# Editing a minibinder against a CENP-V/GFA domain protein

The target is a CENP-V/GFA domain-containing protein from Geminigeraceae: MSSYSCICGKVKVEYSGNPMFVAYCHCVECRKTCAAPYFHGSGFPKDNVKIVNGESTGSFAAKQMPRHFCKDCGTYVYGNAGEFYVLPCGLMDKPPAAQFHIWTSEKAIPVLPEDGLPRFEQGPK

The starting binder is: QTQMQFLFEEMQFTNASDMESFILLHRYWVRQNRPHLSEEDLRELAELARKAREKLEELRRRQ

In silico complex, binder last:
């Protein structure tokens, strides 16, 4: 069992098992959600994730998925993709390595790192 | 089901370039995970590889 919390500690996300995927996402929505040039995210089945004090989150319906943050400190804590949660790897003590890049058609950085990872111009719709 | 099967269904590839990238990822992933794959997994991954190549050919014809 692994876990992370928001900055203020009120919201805690517990997760287990292997991720369904680990990606660098370059889509505009992810970049705006995190105020970052790209997002390192990982999908976990909902049965493998427990949101502790989830009532302390606010949420909004974004185009790709509802996104949840701590109402008090603003930390983005997870996305709800229906059958799975997308967890921000930047909040993890030991983030899993990304396996590929998605939505590179929307990248903000001019040159992607030469990391050898597969690159997809698009991603999940 | 394997991560590769999940990705194939979730991504719903619509262009040849992305399908080519998936085929490379699939080959790499199978190589890296082979010690932990069952014979059933290997059969399903081989079938997925065939489906991906058929899809790639289809996408190339539409361009």
């Amino acid at each position: 069992m692994s876990s992370y919390s928001c900055i203020c500690g009120k919201v805690k996300v517990e997760y287990s098992g292997n991720p369904m995927f680990v990606a660098y996402c370059h889509c505009v929505e992810c970049r705006k959600t995190c105020a970052a040039p790209y997002f390192h995210g990982s999908g976990f089945p909902k049965d493998n994730v427990k949101i502790v004090n989830g009532e302390s989150t606010g949420s909004f319906a974004a185009k790709q998925m509802p996104r949840h943050f701590c109402k008090d400190c603003g930390t983005y804590v997870y996305g709800n993709a229906g059958e799975f949660y997308v967890l921000p790897c930047g909040l993890m003590d030991k983030p899993p390595a990304a396996q590929f890049h998605i939505w590179t058609s929307e990248k903000a950085i001019p040159v992607l790192p030469e990391d050898g990872l597969p690159r997809f111009e698009q991603g999940p719709k | 089901q394997t991560q590769m099967q999940f990705l194939f269904e979730e991504m719903q590839f619509t262009n040849a370039s992305d399908m080519e990238s998936f085929i490379l990822l699939h080959r790499y992933w199978v190589r890296q995970n082979r010690p932990h794959l069952s014979e059933e997994d290997l059969r399903e991954l081989a079938e997925l590889a065939r489906k991906a190549r058929e899809k790639l050919e289809e996408l190339r014809r539409r361009q």

All structures and binding outcomes here are computed predictions, not measurements.

## 1. p.Ser21Ala

Would p.Ser21Ala likely compromise the binder's hold on the target?

Result: Unlikely; the predicted hold tightens. In the binder's second helix, Ser21 hydrogen-bonds to the backbone of target Arg119 and rests against target Phe120. Alanine keeps only the packing. Elsewhere, binder Glu9 and Glu10 gain backbone hydrogen bonds to target Lys125, and binder Gln12 settles against target Gln122. A small, nonpolar, helix-favoring residue may suit this spot. This variant becomes the parent sequence, the base for further edits until one improves on it.

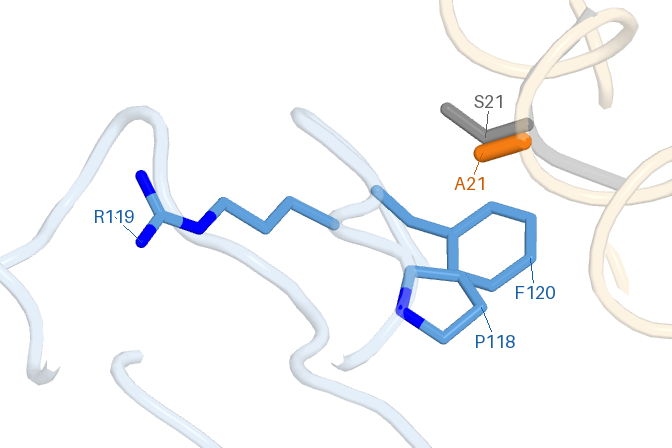
p.Ser21Ala beside target Pro118, Arg119 and Phe120, with the old side chain gray, the new one orange and target residues blue. In every panel, a dashed line is a polar contact in that particular model; the text follows the consensus of the predictions, so the two can differ.

## 2. p.Met11Tyr + p.Asn15Glu

Can you tell whether p.Met11Tyr + p.Asn15Glu damages the interface?

Result: Yes, predicted binding suffers badly. The binder shifts pose. Met11, in its loop, nestles among target Ile102, Phe120, Gly123 and Pro124, whereas tyrosine reaches only Pro118. Binder Asn15 hydrogen-bonds to target Glu121, but glutamate finds no lasting partner. Ring bulk or charge repulsion could be responsible.

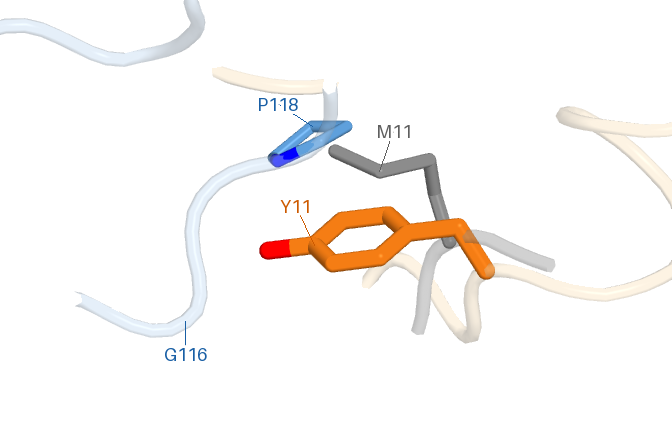
p.Met11Tyr near target Gly116 and Pro118, with the parent overlaid.

## 3. p.Phe6Met + p.Ala21Val

Is p.Phe6Met + p.Ala21Val likely to harm binding?

Result: Yes, likely very harmful. No reliable complex emerges. Phe6, in the binder's first helix, normally covers target Met20, Phe21 and Phe84. Methionine lacks its flat ring, while branched valine may crowd target Phe120.

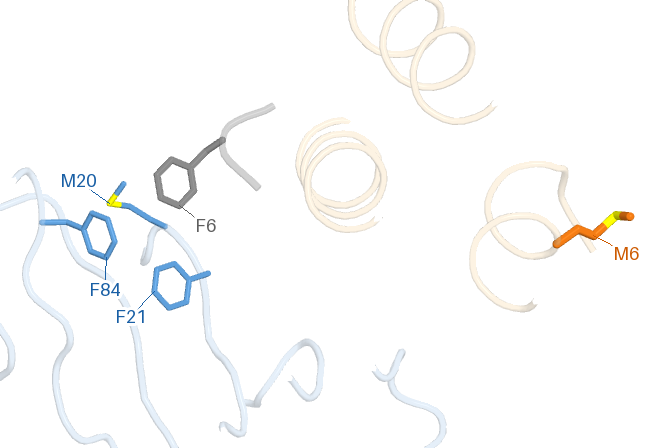
p.Phe6Met overlaid on the parent pose, by target Met20, Phe21 and Phe84.

## 4. p.Glu9Asp + p.Gln12Gly

True or false: relative to the parent sequence, p.Glu9Asp + p.Gln12Gly would favor binding.

Result: False; it is predicted to disfavor binding strongly. The binder's placement becomes uncertain. Its Glu9 contacts target Lys125 through the backbone, which aspartate, a poorer helix former, might disturb. Glycine strips the side chain from loop residue Gln12, which lies against target Gln122 and hydrogen-bonds to the Gly123 and Pro124 backbone.

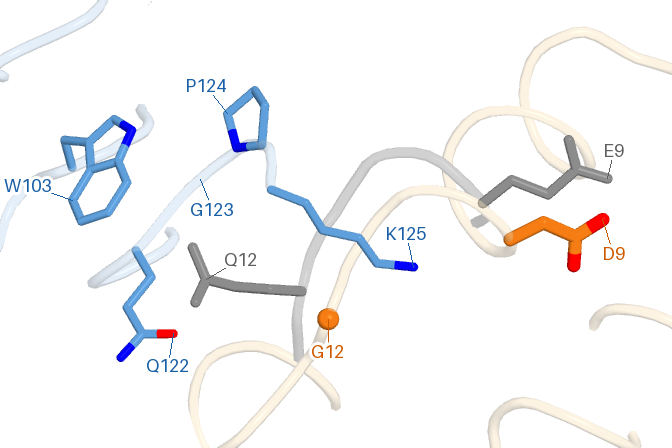
p.Glu9Asp + p.Gln12Gly overlaid on the parent pose, along target Gln122 to Lys125.

## 5. p.Gln12Gly

Does p.Gln12Gly alone make the association less stable?

Result: Yes, the modelled association is far less stable. This edit is enough to leave the pose unresolved. Glycine could still pair backbone to backbone with target Gly123, so the cost probably comes from lost side-chain contacts or a floppier loop.

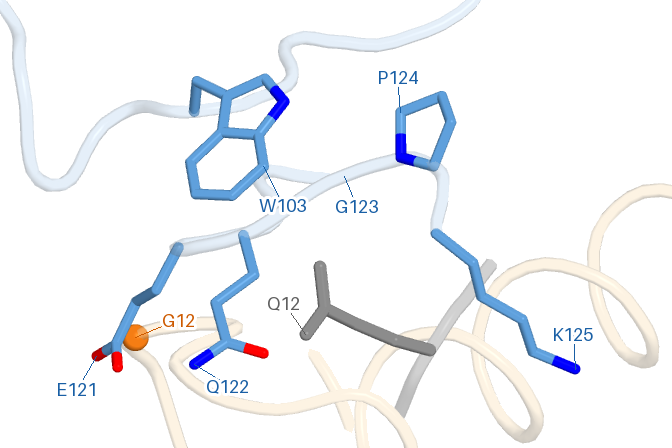
p.Gln12Gly overlaid on the parent pose, along target Glu121 to Lys125.

## 6. p.Gln12Gly + p.Ser17Lys

Would p.Gln12Gly + p.Ser17Lys likely loosen the binder's grip?

Result: Yes, the predicted grip is much weaker. Ser17, in the binder's second helix, only grazes target Glu121. Lysine could offer an opposite charge there, but alongside Gly12 it restores no dependable pose.

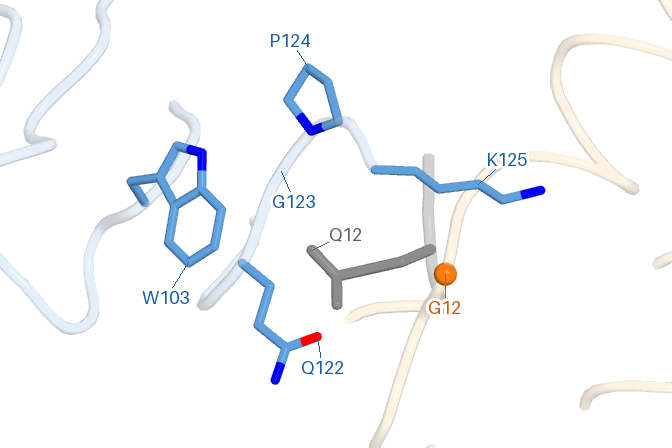
p.Gln12Gly overlaid on the parent pose, near target Trp103 and Gln122 to Lys125.

## 7. p.Gln12Ser + p.Asp18Val

Could you say whether p.Gln12Ser + p.Asp18Val damages the interface?

Result: Yes, binding likely suffers greatly. The model cannot place the binder with confidence. Despite the like charge of target Glu121, binder Asp18 hydrogen-bonds to the Glu121 and Gln122 backbone and touches Phe120. Valine's side chain cannot form those bonds, and serine lacks glutamine's reach.

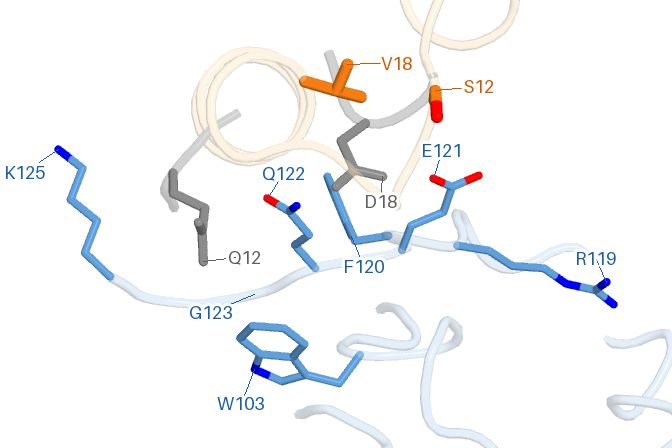
p.Gln12Ser + p.Asp18Val overlaid on the parent pose, along target Arg119 to Gly123.

## 8. p.Met11Leu

Is p.Met11Leu likely to be harmful to binding?

Result: Yes, likely severely harmful in this parent sequence. No trustworthy pose remains. Leucine is similarly greasy but shorter and branched, and may fit less readily between target Ile102, Phe120, Gly123 and Pro124.

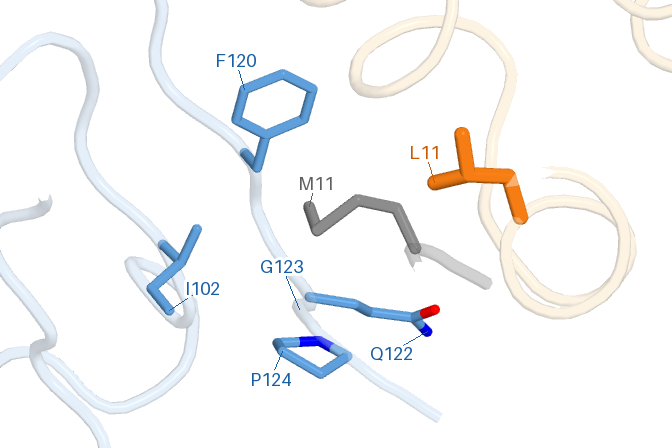
p.Met11Leu overlaid on the parent pose, among target Ile102, Phe120 and Pro124.

## 9. p.Leu7Phe + p.Leu25Ile

True or false: p.Leu7Phe + p.Leu25Ile would favor binding.

Result: False; predicted binding falls sharply. The docking is uncertain. These leucines, one from each binder helix, meet at target Phe100, and Leu25 also touches target Pro118 and Phe120. Both replacements are hydrophobic, which suggests that shape matters too.

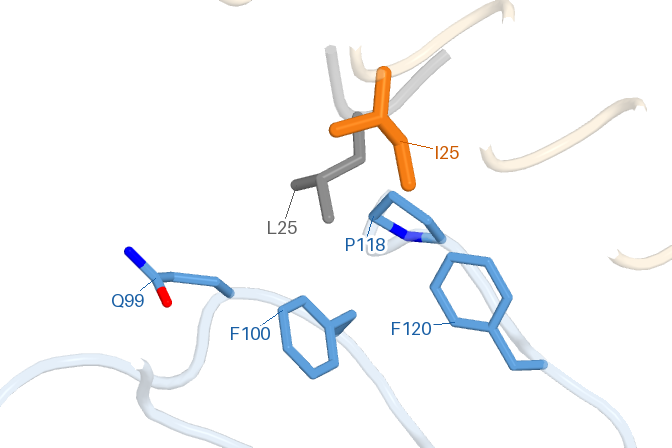
p.Leu25Ile beside target Phe100, Pro118 and Phe120.

## 10. p.Glu10Gly + p.Phe22Arg

Does p.Glu10Gly + p.Phe22Arg destabilize the association?

Result: Yes, the computed association is much less stable. No convincing arrangement appears. Glycine may fray the helix where binder Glu10 pairs with the backbone of target Lys125. Arginine puts a charge where binder Phe22 lies against target Phe120.

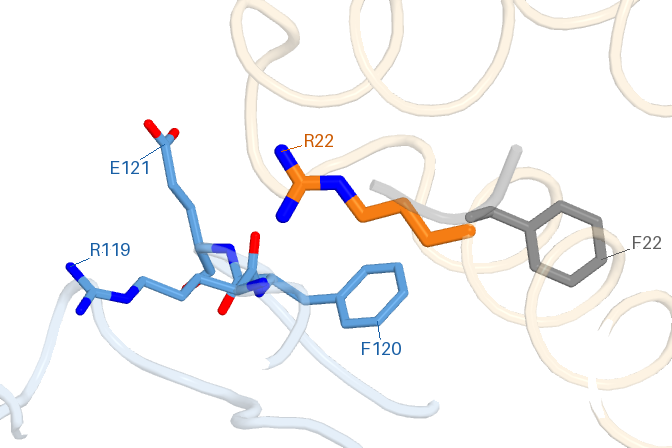
p.Phe22Arg overlaid on the parent pose, by target Arg119, Phe120 and Glu121.

## 11. p.Gln12Met + p.Ala21Gly

Would p.Gln12Met + p.Ala21Gly likely compromise the hold?

Result: Yes, the predicted hold weakens. The binder sits differently. Met12, lacking glutamine's amide, keeps no steady target contact, and Gly21 leaves target Phe120 to brush target Met20. Lost hydrogen bonding or lost packing could explain the move.

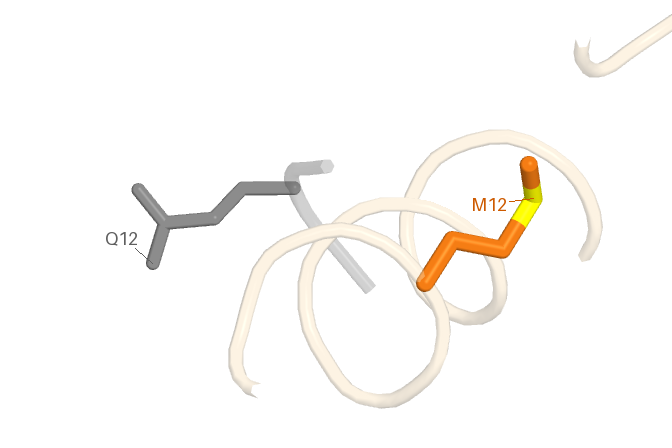
p.Gln12Met with the parent overlaid and no target residue close enough to draw.

## 12. p.Phe6Thr

Can you tell whether p.Phe6Thr hurts the interface?

Result: Yes, binding is expected to suffer heavily. This one edit leaves the binder without a credible pose. Small, polar threonine probably cannot cover target Met20, Phe21 and Phe84 as an aromatic ring does.

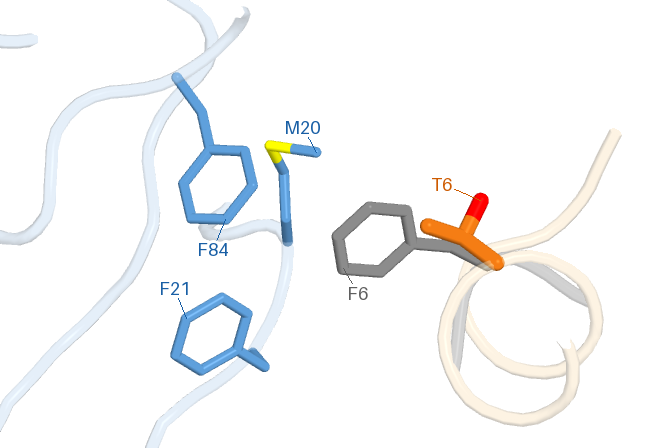
p.Phe6Thr overlaid on the parent pose, facing target Met20, Phe21 and Phe84.

## 13. p.Thr14Asn + p.Leu24Met

Is p.Thr14Asn + p.Leu24Met likely to harm binding?

Result: Yes, likely very harmful. The predicted placement is unreliable. In the parent sequence, loop residue Thr14 hydrogen-bonds to target Gln122, and helical Leu24 leans on target Pro118. Both edits keep the general chemistry, so these contacts do not explain so large a loss.

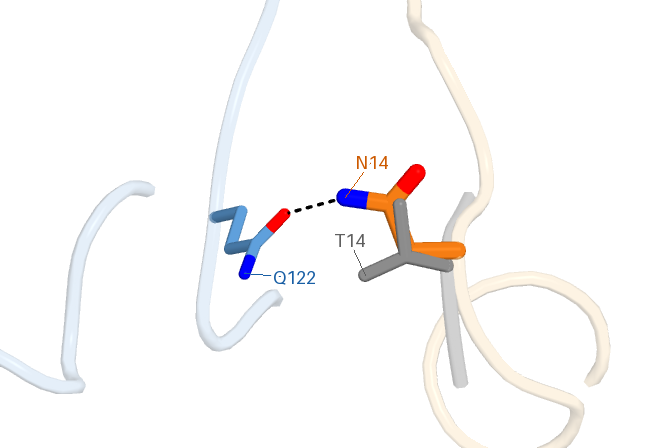
p.Thr14Asn beside target Gln122.

## 14. p.Phe13Leu + p.Phe22Tyr

True or false: p.Phe13Leu + p.Phe22Tyr would improve on the parent sequence.

Result: False; modelled binding is far poorer. No pose is well supported. Both binder phenylalanines press on target Phe120. Leucine removes one ring and tyrosine adds a hydroxyl to the other, and either might upset this aromatic cluster.

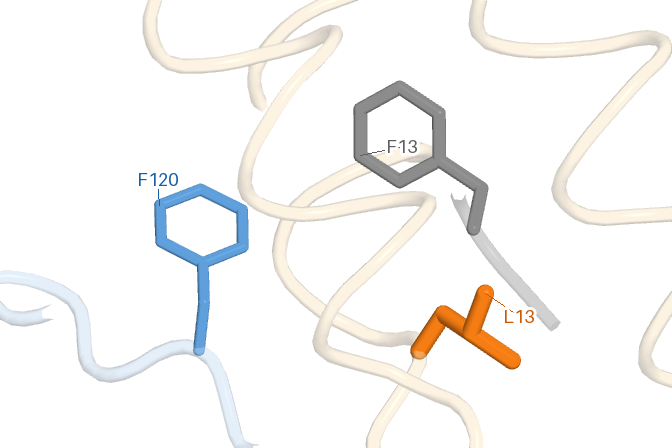
p.Phe13Leu overlaid on the parent pose, next to target Phe120.

## 15. p.Glu10Tyr + p.Gln12Trp

Does p.Glu10Tyr + p.Gln12Trp make the association less stable?

Result: Yes, far less stable in the prediction. The binder finds no clear seat. Two bulky rings arrive where it hydrogen-bonds to the backbone of target Gly123 to Lys125, and tryptophan probably cannot reproduce glutamine's bonds.

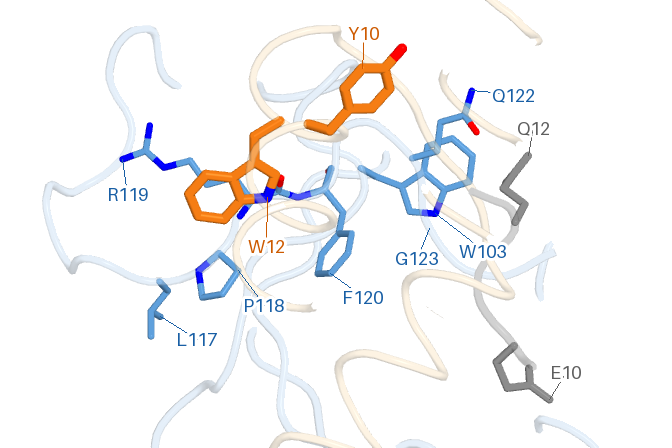
p.Glu10Tyr + p.Gln12Trp overlaid on the parent pose, near target Trp103, Phe120 and Gly123.

## 16. p.Glu9Arg + p.Tyr28Arg

Would p.Glu9Arg + p.Tyr28Arg likely weaken the hold?

Result: Unlikely; the hold is predicted to tighten. Tyr28, in the binder's second helix, has no lasting target contact, whereas long, flexible arginine hydrogen-bonds to the backbone of target Gly116. Binder Arg9 keeps the backbone bond to target Lys125, while binder Phe13 slips off target Phe120. The new bond may help, though neither edit is tested alone. Both join Ala21 in the new parent sequence.

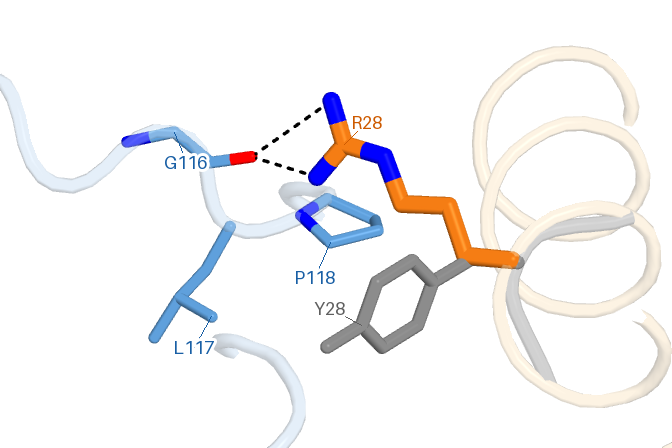
p.Tyr28Arg beside target Gly116, Leu117 and Pro118.

## 17. p.Met11Leu

Could you say whether p.Met11Leu damages the interface of this new parent sequence?

Result: No, predicted binding is about the same. Leucine loses target Ile102 but keeps Phe120, Gly123 and Pro124. The same edit fares badly in variant 8, so the arginine-bearing binder may tolerate an imperfect fit better. With no gain, Met11 stays.

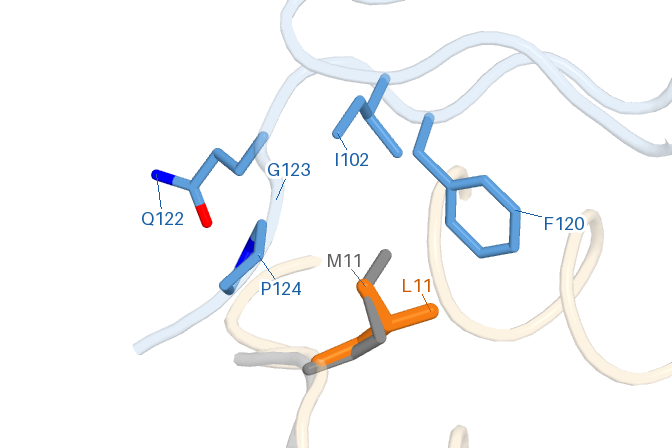
p.Met11Leu among target Ile102, Phe120, Gly123 and Pro124.

## 18. p.Gln3Lys + p.Glu10Arg

Is p.Gln3Lys + p.Glu10Arg likely to be harmful?

Result: Yes, likely very harmful to binding. Binder Gln3 hydrogen-bonds to target Gln99 and the Met20 backbone, whereas lysine merely rests on target Met20 and Pro45. Binder Arg10 loses the backbone bond to target Lys125, perhaps through charge repulsion. Binder Phe6 leaves target Phe21 and Phe84, and binder Leu7 trades target Phe100 for Phe21, suggesting that the first helix shifts. Binder Phe13 regains target Phe120, but the parent sequence stands.

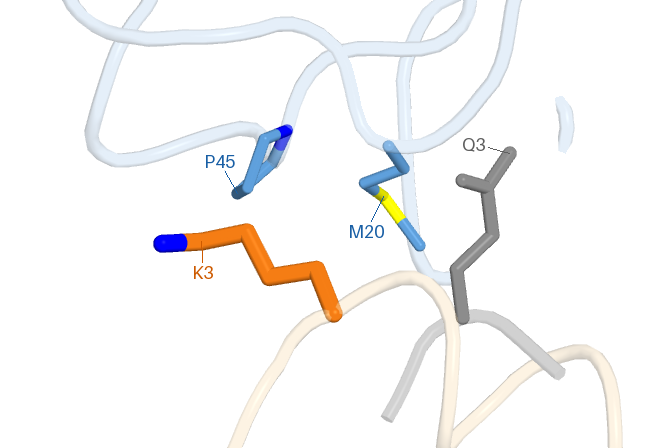
p.Gln3Lys near target Met20 and Pro45, with the parent overlaid.

## What the target wants

The best design is variant 16, carrying p.Glu9Arg + p.Ser21Ala + p.Tyr28Arg. It has a confidently modelled interface and is predicted to bind far better than the start.

Its sequence is: QTQMQFLFREMQFTNASDMEAFILLHRRWVRQNRPHLSEEDLRELAELARKAREKLEELRRRQ

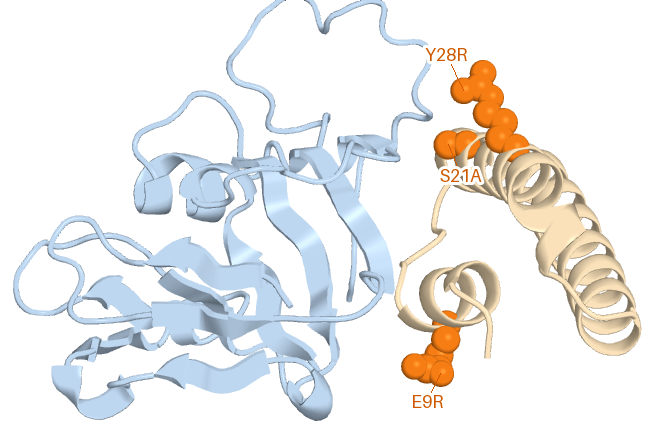
The final complex, with the target pale blue, the binder pale orange and the changed side chains as orange spheres.

The predictions favor hydrophobic side chains of closely matched shape: binder Phe6 over target Met20, Phe21 and Phe84; binder Leu7 and Leu25 on target Phe100; and binder Met11, Ala21 and Phe22 around target Phe120.

They also favor polar groups that reach the target's exposed backbone: binder Gln3 to Met20, Gln12 to Gly123 and Pro124, Asp18 to Glu121 and Gln122, and Arg28 to Gly116. Binder Thr14 and Asn15 add hydrogen bonds to target Gln122 and Glu121, while binder positions 9 and 10 hold target Lys125 through their own backbone.

The clearest things to avoid are threonine at binder position 6 and glycine at 12, each very costly alone in the predictions. Leucine at 11 is tolerated in only one of two backgrounds. The other losses come from paired edits, so they argue for caution without convicting either member.